Student: The target is Enterobactin synthase component D, from Cellvibrio, and its sequence is: MSLCYCRFSVAAYADDLFQRHGIYCPPAIQASVEKRRAEFFAGRYCAKKSLRLLNNSVADVHIGKHRNPLWPAHIIGSISHSSRYAVAITALQSNIRGIGIDIQDEIDSDCYAKINRHTLFDREYDVIFKHSHALPVNQLFTLAFSVKESFFKAAFTEVGRYFDFSSIAITHINPQKKLISMRVNETLSERLTIGCELRAAYQILPDKQFMTLVILE
The binder starts as: MFDESESTLKMLSDDGRTQVYTQELETLDDDGEEIEVRLTITLVKSDSGSGSYEVTLDLERIR

Computed backbone of the complex, before any changes:
Amino acid sequence: MSLCYCRFSVAAYADDLFQRHGIYCPPAIQASVEKRRAEFFAGRYCAKKSLRLLNNSVADVHIGKHRNPLWPAHIIGSISHSSRYAVAITALQSNIRGIGIDIQDEIDSDCYAKINRHTLFDREYDVIFKHSHALPVNQLFTLAFSVKESFFKAAFTEVGRYFDFSSIAITHINPQKKLISMRVNETLSERLTIGCELRAAYQILPDKQFMTLVILE
Amino acid sequence: MFDESESTLKMLSDDGRTQVYTQELETLDDDGEEIEVRLTITLVKSDSGSGSYEVTLDLERIR
Repeated sequence: MSLCYCRFSVAAYADDLFQRHGIYCPPAIQASVEKRRAEFFAGRYCAKKSLRLLNNSVADVHIGKHRNPLWPAHIIGSISHSSRYAVAITALQSNIRGIGIDIQDEIDSDCYAKINRHTLFDREYDVIFKHSHALPVNQLFTLAFSVKESFFKAAFTEVGRYFDFSSIAITHINPQKKLISMRVNETLSERLTIGCELRAAYQILPDKQFMTLVILE
Repeated sequence: MFDESESTLKMLSDDGRTQVYTQELETLDDDGEEIEVRLTITLVKSDSGSGSYEVTLDLERIR
């Protein structure tokens, strides 16, 4: 298993970074706004470094039909970015079915108001926000959002289709061990059936970054 | 443009049940000063055949 974590700045980005670092820029990214190009570069830069540590002579990580990264044969991985950091994690597929990593800036109150009802079930609000004495509400929501993103990324290859935040429910948060327990709400695959239980790790990193990690056995 | 303080996971141990990985991350403190932290990832095989590894993320400031 290998991980790369790097700081980046959109303001410092230049398109020649793709060529200088030998990173493929697909046409869909070439046509996107500068912020999207910079973030894609940062994610793929971390992915390239992570793959090198697996002793893999990999050319490029392409984009799949669902905007998912396409890893080399026998490799699984996940890419994420916040406004200032990118992370990529890779592993050999032999012992791990899926891996999902997510990094987030803190979700502010305005963004919370727009997305909370799409992110959470009614029953999850109490499960999550009963910990408001341990962590601010916006940070608890950021972790809840992030862990559902990490689950989606970990499960996507096995499931092979889009599914939303309603497919997984948060059932418990352990702030001391920094673990989040989840239960599958709909059968997604042969091994991800309704009622299946999963746990994710989280960490609150310096520079106000929030990280979650899901690894499917 | 990209911080040269990038770091990569290093495996510390693997006993067939528990794998431990560690790395140093370059980041900023609340005052914008460059600091180093150690991230440790621990994976434990589930005894019950659950759908996921038991994973932990541990963080230690090293300077």
The complexes here are modelled, and every effect on binding is a computed score of those models, not a measurement.

Student: Round 1 changes four residues in the starting design. On the first strand, Glu6 hydrogen-bonds to the target's Tyr45 and forms a salt bridge with its Lys49, while Glu4 has no steady contact. On the third strand, Gln23 rests against the target's Leu3, and Val20 touches nothing steadily. Would you expect E4S + E6Q + V20T + Q23Y to help this binder engage the target?

Tutor: Yes, it should help; predicted binding is clearly better, and all four mutations are carried forward. Tyr23 now covers the target's Ser2 and Leu3, and its side chain hydrogen-bonds to the backbone of Met1. Gln6 keeps only packing against Lys49, Ser4 grazes Arg7 and Tyr45, and Thr20 still touches nothing. The larger aromatic surface of Tyr23 may contribute, but the four came together, so none can be given the credit.

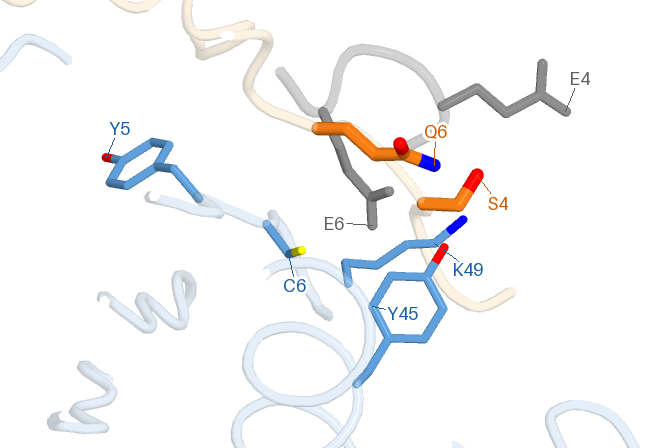
E4S and E6Q near the target's Tyr5, Cys6, Tyr45 and Lys49, with the old side chains in gray, the new ones in orange and the target's residues in blue. These views use one predicted model apiece and draw its polar contacts as dashes; the text goes by what most predictions agree on, which may be fewer bonds.

Student: Round 2 starts from that improved binder. In the N-terminal loop, Phe2 nestles among the target's Phe8, Leu17, Phe41 and Ala42, and Asp3 has a salt bridge with Arg7. Glu34, on the fourth strand, also has a salt bridge with Arg7, and nearby Val37 sits against Pro206. So hey, F2S + D3M + E34D + V37Y: good idea or bad idea for binding?

Tutor: Neither, really. Predicted binding holds steady, so the best design so far stays as it was. Ser2 hydrogen-bonds to the target's Arg7, Met3 lies against Cys6 and Arg7, Asp34 keeps its salt bridge, and Tyr37 still meets Pro206. The binder's Met1 also reaches Phe8 and Phe41, which may partly replace the greasy contact lost with Phe2.

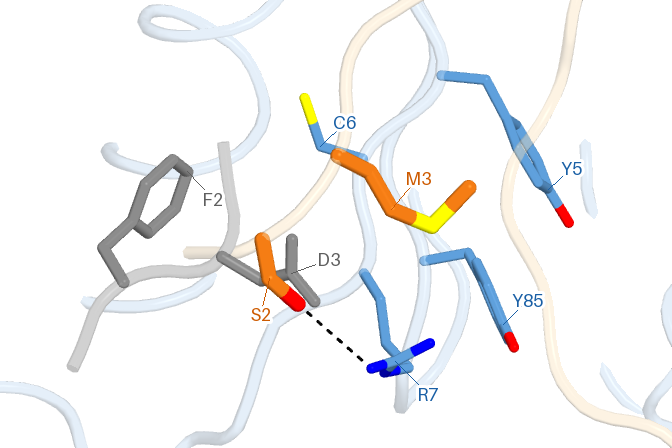
F2S and D3M near the target's Tyr5, Cys6, Arg7 and Tyr85, with the old binder laid onto the new pose.

Student: Round 3 turns to the strands. Leu25 sits on the target's Tyr5. Thr27 hydrogen-bonds to Tyr85 and also touches Pro206. Asp30, in a loop, only brushes Asp207 and Lys208, and Leu59, on the last strand, covers Gln203 and Leu205. Does L25W + T27W + D30Y + L59S reduce the binder's affinity for the target?

Tutor: Yes, affinity seems to decrease, and the predicted drop is large. None of the four is kept. Trp25 reaches Leu3 and Tyr5, and Tyr30 gains Arg7 and Arg84. Trp27, however, loses the hydrogen bond to Tyr85 and the contact with Pro206, while Ser59 loses Leu205. Swapping greasy Leu59 for small, polar serine may hurt, but the round doesn't separate it from the three bulky changes.

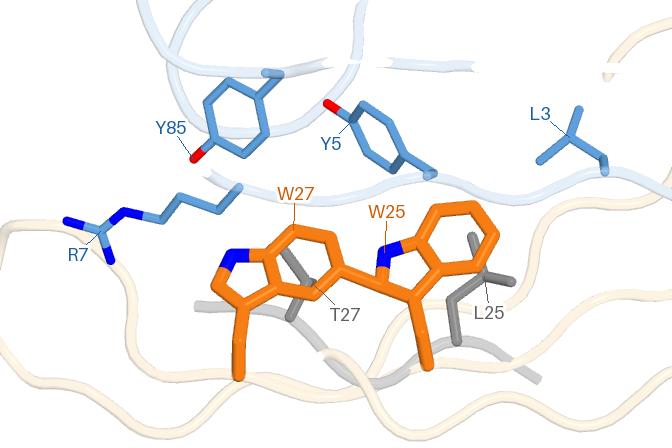
T27W and L25W near the target's Leu3, Tyr5, Arg7 and Tyr85, with the old binder laid onto the new pose.

Student: Round 4 returns to some of those positions in the best design so far. Thr27 has its hydrogen bond to the target's Tyr85, Glu34 its salt bridge with Arg7, Val37 its contact with Pro206, and Leu59 its packing on Gln203 and Leu205. Would you expect T27I + E34Y + V37I + L59W to help this binder engage the target?

Tutor: No, engagement seems unaffected in the prediction, and the mutations are set aside. Ile27 gives up the hydrogen bond but adds packing on Tyr5. Tyr34 replaces the salt bridge with a hydrogen bond to Arg7, and Ile37 stays on Pro206. Trp59 adds Pro206 and hydrogen-bonds to Gln203 and to the backbone of Ile204. Those gains may simply balance the losses.

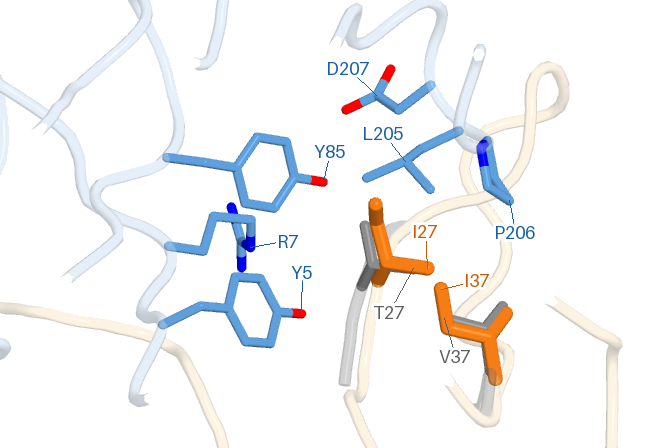
T27I and V37I near the target's Tyr5, Arg7, Tyr85, Leu205, Pro206 and Asp207.

Student: Round 5 shortens two side chains. Leu28, on the third strand, lies over the target's Arg7 and Asp207, and its backbone hydrogen-bonds to Tyr85 and to the backbone of Asp207. Glu54, on the fifth strand, packs against Arg199 and forms a salt bridge with it. hey, L28V + E54D: good idea or bad idea for binding?

Tutor: Bad idea; predicted binding drops plainly, and neither is carried forward. Val28 keeps its backbone pairing with Asp207 but loses Arg7 and the hydrogen bond to Tyr85. Asp54 keeps the salt bridge with less packing. The contacts lost around Val28 fit the drop, though the two mutations can't be told apart here.

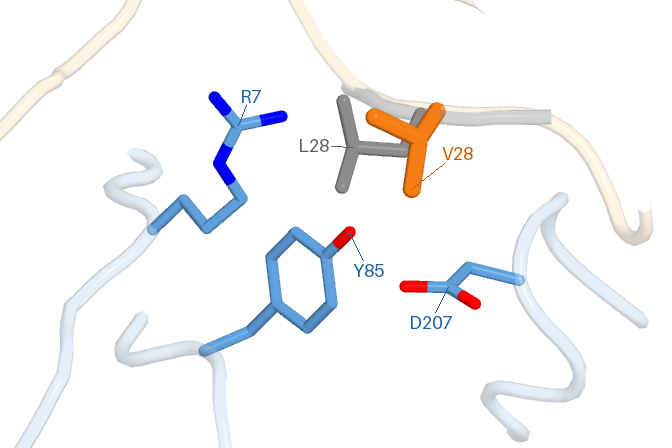
L28V near the target's Arg7, Tyr85 and Asp207.

Student: Round 6 places two tyrosines on neighboring strands. Leu43 sits on the target's Ile215. Leu57 is surrounded by Ala201, Tyr202, Gln203, Met211 and Leu213, with a backbone hydrogen bond to Gln203. Does L43Y + L57Y reduce the binder's affinity for the target?

Tutor: Yes, affinity seems to decrease, by a large predicted margin, and both leucines stay. The model no longer settles on a reliable placement, so there are no new contacts to read. A tyrosine is bulkier than leucine and carries a polar hydroxyl, which may suit this mostly greasy patch poorly.

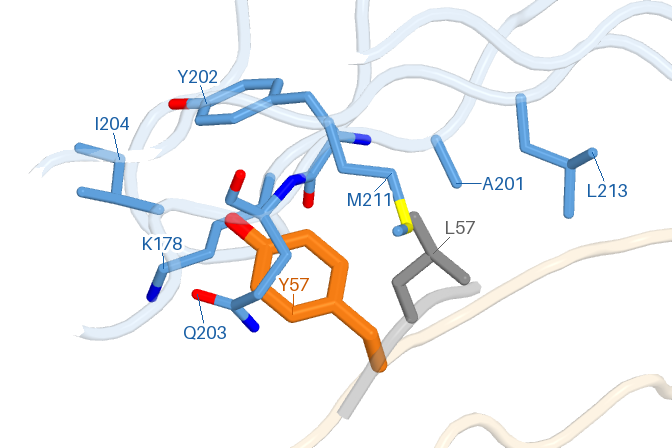
L57Y near the target's Lys178, Ala201, Tyr202, Gln203, Ile204, Met211 and Leu213, with the variant laid onto the earlier design's pose.

Student: Round 7 removes two negative charges from the best design so far. Asp3 has its salt bridge with the target's Arg7, and Glu54 has its own with Arg199. Would you expect D3S + E54Q to help this binder engage the target?

Tutor: Yes, it should help; predicted binding is clearly better, and both mutations are carried forward. Ser3 now pairs backbone to backbone with Arg7, while Gln54 just grazes Arg199. Nearby, Ser52 hydrogen-bonds to the backbone of Arg199 and Tyr53 gains Leu216. Two salt bridges vanish, so the contacts alone don't account for the gain. Perhaps neutral side chains pay less to leave water.

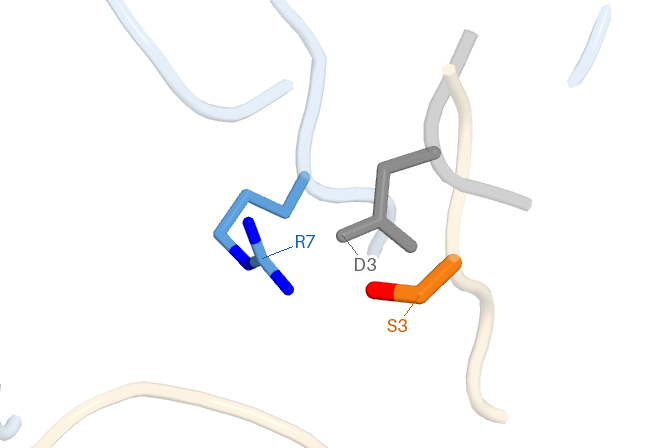
D3S near the target's Arg7.

Student: Round 8 builds on that. Ser5 pairs through its backbone with the backbone of the target's Tyr5, and Lys45, in a loop, makes only fleeting contact with Asn95 and Glu217. hey, S5M + K45H: good idea or bad idea for binding?

Tutor: Neither, really. Predicted binding holds steady, and the best design so far is unchanged. Met5 lies on Cys6 but no longer shows the backbone pairing. His45 packs against Glu217 and hydrogen-bonds to it. The new contacts may just offset the lost one.

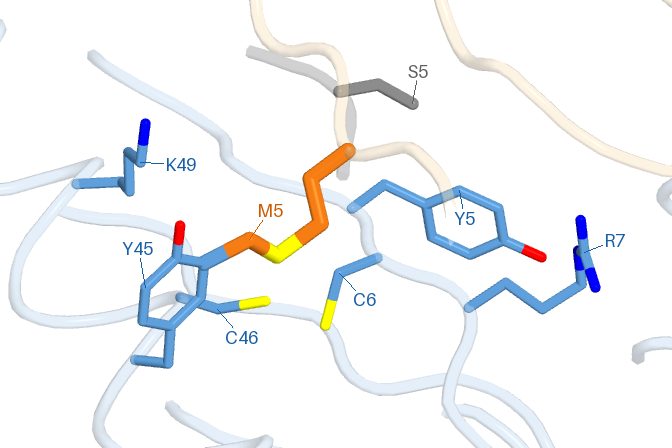
S5M near the target's Tyr5, Cys6, Arg7, Tyr45, Cys46 and Lys49, with the old binder laid onto the new pose.

Student: Round 9 goes back to the N-terminus. Phe2 is still tucked among the target's Phe8, Leu17, Phe41 and Ala42, and Ser4 hydrogen-bonds to Lys49. Does F2A + S4W reduce the binder's affinity for the target?

Tutor: No, affinity seems steady in the prediction, and neither mutation is kept. Ala2 has only slight contact with Arg7, so the greasy contacts of Phe2 are gone. Trp4 now stacks up against Tyr45, and its large aromatic surface may make up for them.

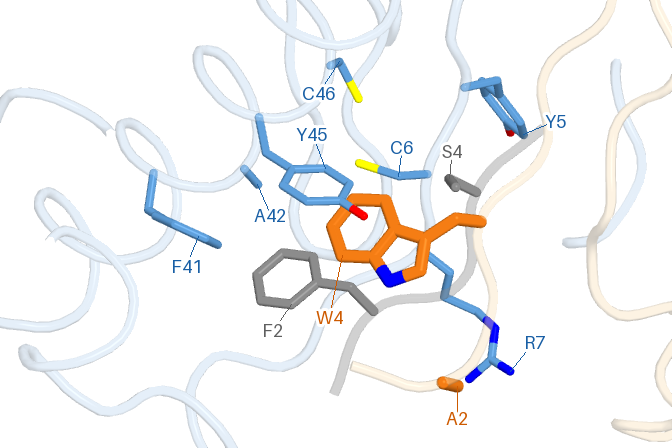
S4W and F2A near the target's Tyr5, Cys6, Arg7, Phe41, Ala42, Tyr45 and Cys46.

Student: Round 10 makes two small swaps. Ser7 only skims the target's Leu3. Tyr23 covers Ser2 and Leu3, and its side chain hydrogen-bonds to the backbone of Met1. Would you expect S7T + Y23F to help this binder engage the target?

Tutor: No, predicted engagement seems unaffected, and the best design so far stands. Phe23 loses the hydrogen bond but still covers Met1, Ser2 and Leu3. Thr7 gains packing on Leu53 and a hydrogen bond to the backbone of Leu3. It may be that the aromatic ring at 23 matters more than its hydroxyl, unless Thr7 is compensating.

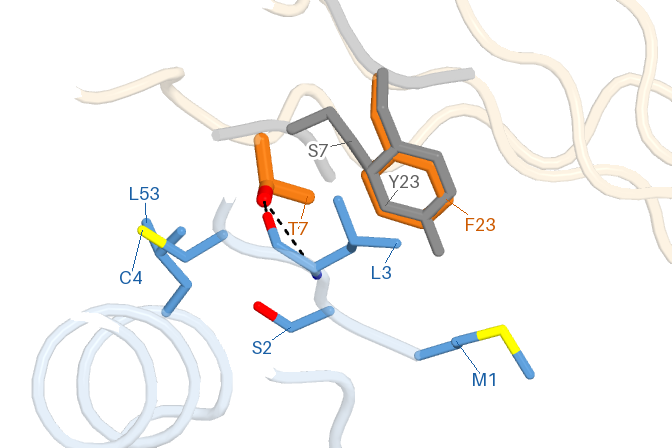
Y23F and S7T near the target's Met1, Ser2, Leu3, Cys4 and Leu53.

Student: Round 11 empties one position and fills another. Tyr21 rests on the target's Met1, and Val55, on the fifth strand, fits against Ala201, Leu213 and Ile215. hey, Y21G + V55W: good idea or bad idea for binding?

Tutor: Bad idea; predicted binding drops sharply, and both are dropped. Gly21 touches nothing. Trp55 actually gains contacts, now reaching from Arg199 to Ile215, with a hydrogen bond to the backbone of Leu213. But Gly51 loses its backbone pairing with Glu217, and Ser52 loses Leu198 and Arg199. The bulk of Trp55 may disturb that neighboring loop, though losing Tyr21 could matter too.

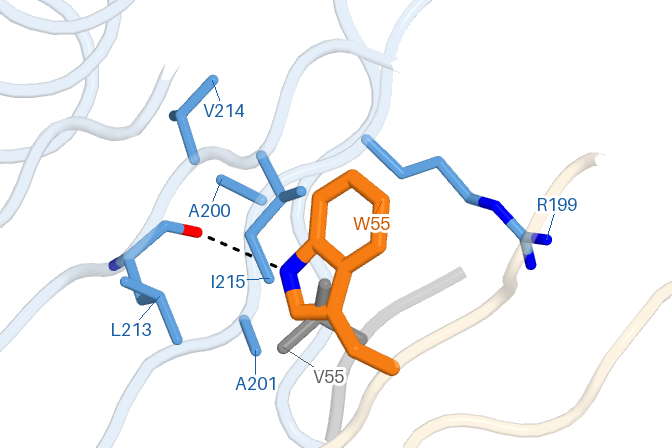
V55W near the target's Arg199, Ala200, Ala201, Leu213, Val214 and Ile215.

Student: Round 12 tries L28V again, with a new partner. Leu28 lies on the target's Arg7 and Asp207 and pairs with the backbone of Asp207. Gly51 pairs through its backbone with Glu217. Does L28V + G51S reduce the binder's affinity for the target?

Tutor: No, affinity seems steady in the prediction, and the design stays as it was. This time Val28 keeps all of Leu28's contacts. Ser51 keeps the pairing with Glu217, adds one with Glu197, and its side chain hydrogen-bonds to the backbone of Arg191. The contacts don't explain why these extras bring no gain.

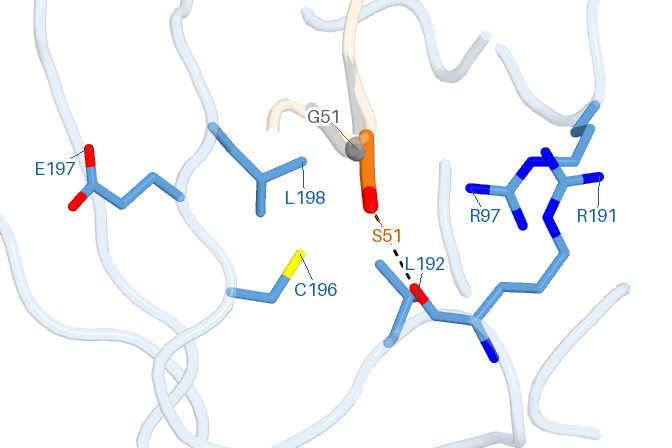
G51S near the target's Arg97, Arg191, Leu192, Cys196, Glu197 and Leu198.

Student: Round 13 has four mutations. Phe2 sits in its greasy pocket, Leu25 on the target's Tyr5, and Ser46 has a backbone hydrogen bond to Glu217. Tyr53 hydrogen-bonds to the backbone of Asn95, pairs with the backbone of Ile215, and covers Ile96, Leu216 and Glu217. Would you expect F2L + L25Y + S46N + Y53E to help this binder engage the target?

Tutor: No, it should hinder engagement; the predicted loss is plain, and nothing is carried forward. Leu2 still reaches Phe8 and Phe41, and Tyr25 stays on Tyr5. Asn46 has no steady contact, and Glu53 merely grazes Glu217. Putting one negative charge beside another is a likely cost, although the four changes aren't separated.

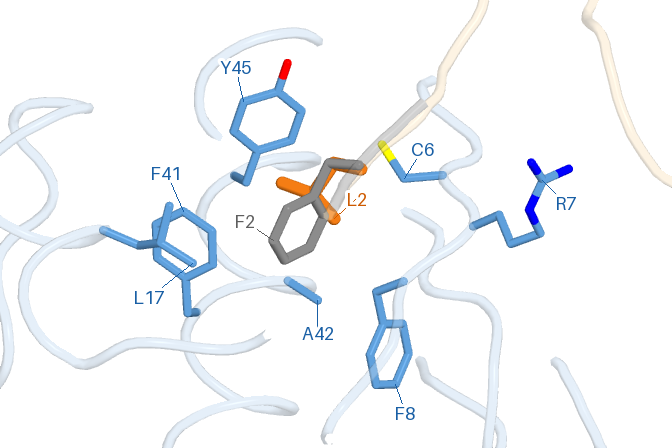
F2L near the target's Cys6, Arg7, Phe8, Leu17, Phe41, Ala42 and Tyr45.

Student: Round 14 enlarges several side chains. Gln6 packs on the target's Leu53, and Thr27 hydrogen-bonds to Tyr85. Ile41 touches Met1 and Leu213, and Leu59 covers Gln203 and Leu205. hey, Q6M + T27M + I41W + L59Y: good idea or bad idea for binding?

Tutor: Bad idea; predicted binding drops by a large margin, and all four are set aside. The modelled placement is too uncertain to show any new contacts. Trp41 adds the most bulk and may not fit, but that is only a guess among four changes.

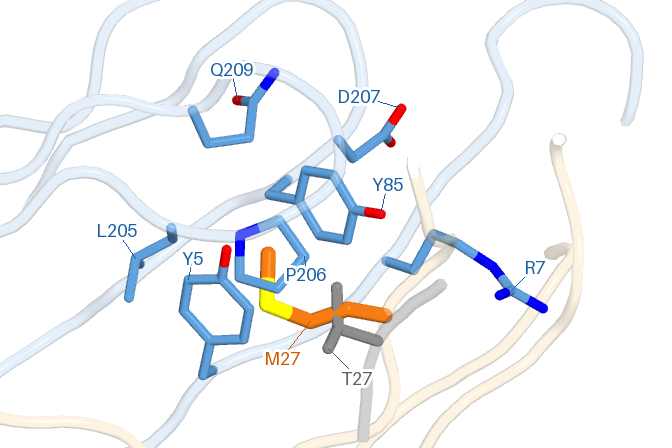
T27M near the target's Tyr5, Arg7, Tyr85, Leu205, Pro206, Asp207 and Gln209.

Student: Round 15 changes a strand and a loop. Leu39 has only marginal contact with the target's Leu3 and Met211, and Gly51 offers just its backbone pairing with Glu217. Does L39E + G51P reduce the binder's affinity for the target?

Tutor: No, affinity seems to increase; the predicted gain is clear, and both mutations are carried forward. Glu39 hydrogen-bonds to Gln203 and packs on it. Pro51 keeps the backbone pairing and adds Arg191, Cys196 and Leu198. Phe2 also gains Ser9 and Ala38, while Tyr23 loses its hydrogen bond to Met1. A polar partner for Gln203 and a greasier loop both make sense, but their shares are unknown.

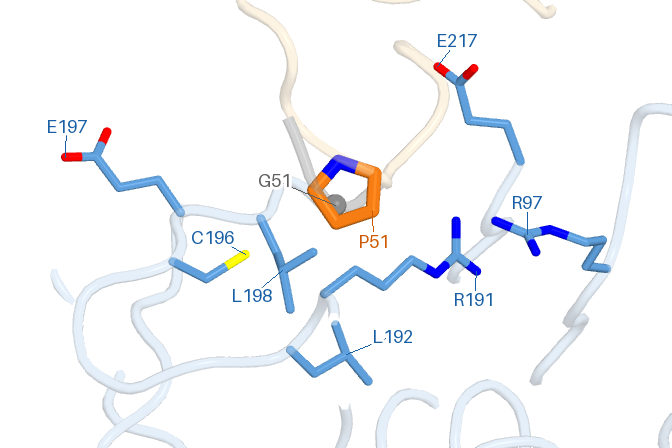
G51P near the target's Arg97, Arg191, Leu192, Cys196, Glu197, Leu198 and Glu217.

Student: Round 16 works from that version. Ser5 pairs with the backbone of the target's Arg7, and Val55 packs on Ala201, Leu213 and Ile215. Would you expect S5W + V55I to help this binder engage the target?

Tutor: No, it should hinder engagement, with a large predicted loss, so both residues stay. No dependable placement emerges, so contacts can't explain the result. Tryptophan's bulk at 5 is one suspect, since Ile55 is only slightly larger than valine.

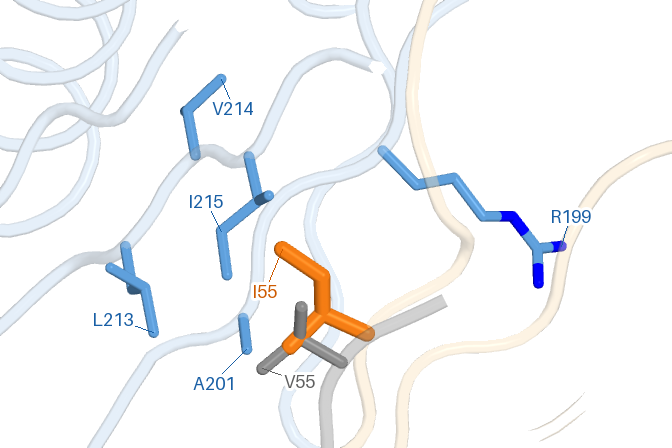
V55I near the target's Arg199, Ala201, Leu213, Val214 and Ile215.

Student: Round 17 revisits two positions. Phe2 now touches the target's Phe8, Ser9, Tyr13, Leu17, Ala38, Phe41 and Ala42, and pairs with the backbone of Ser9. Lys45 only brushes Asn95 and Glu217. hey, F2I + K45S: good idea or bad idea for binding?

Tutor: Bad idea; predicted binding falls steeply, and neither is kept. Again the model finds no trustworthy placement. Isoleucine lacks the aromatic ring, which may matter now that Phe2 is so well surrounded. Still, serine and alanine at 2 left predictions level in other company, so this isn't a firm rule.

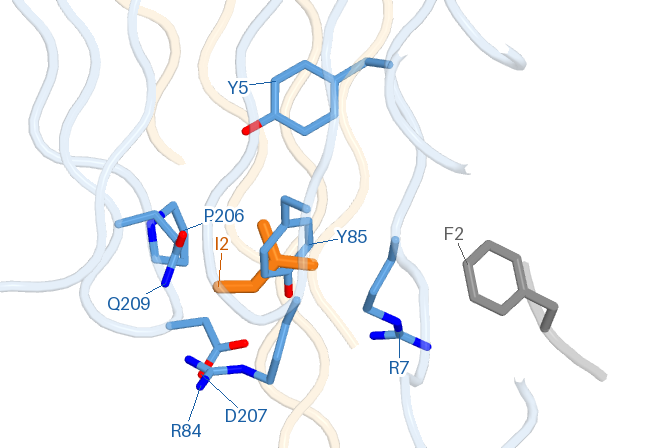
F2I near the target's Tyr5, Arg7, Arg84, Tyr85, Pro206, Asp207 and Gln209, with the variant laid onto the earlier design's pose.

Student: Which design ends up on top?

Tutor: The one from round 15, predicted to bind far better than the starting design. It carries E4S, E6Q, V20T, Q23Y, D3S, E54Q, L39E and G51P: MFSSSQSTLKMLSDDGRTQTYTYELETLDDDGEEIEVRETITLVKSDSGSPSYQVTLDLERIR

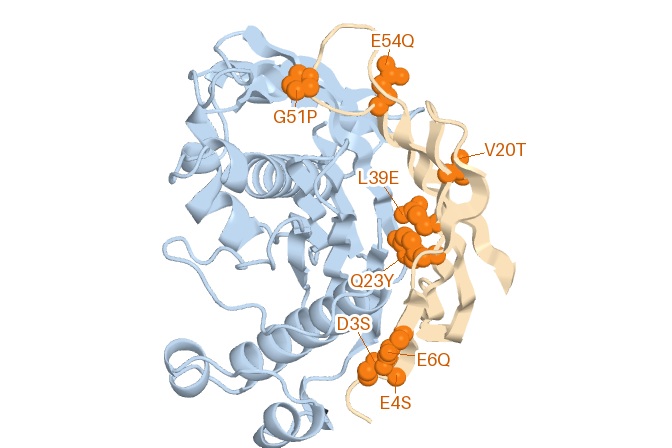
The whole final complex, with the target in pale blue, the binder in pale orange, and the side chains that differ from the start as orange spheres.

Student: So what does this target want from a binder?

Tutor: The predictions favor a greasy core with polar contacts around it. Val55 and Leu57 meet the target's Ala201 and Leu213 region, and every round that changed either one fell far, though always with a partner mutation. Medium-sized, nonpolar side chains look safest there. Leu59 belongs to the same patch: tryptophan held level, while serine and tyrosine appeared only in losing groups.

At the N-terminus, Phe2 fills the pocket around Phe8, Leu17 and Phe41. No replacement improves the prediction, though some hold level. Position 23 favors an aromatic ring, with Phe about as good as Tyr. Next to it, the backbone of residues 3 to 5 pairs with Arg7, so small side chains suit that stretch, and tryptophan at 5 is a risk.

Tyr53 anchors the loop on Asn95 and Ile215; avoid a negative charge there, beside Glu217. Proline at 51 and glutamate at 39, facing Gln203, arrived together in a winning pair, so both are worth keeping without ranking them. Thr27 is best left alone: isoleucine is tolerated, but tryptophan and methionine came with large losses.

Charge is less decisive than it looks. Glu34 pairs with Arg7, yet tyrosine there held level, and trading away the acids at 3 and 54 came with a gain. Above all, be wary of adding bulk to strands that already fit, because extra contacts, as with Trp55, don't guarantee better predicted binding.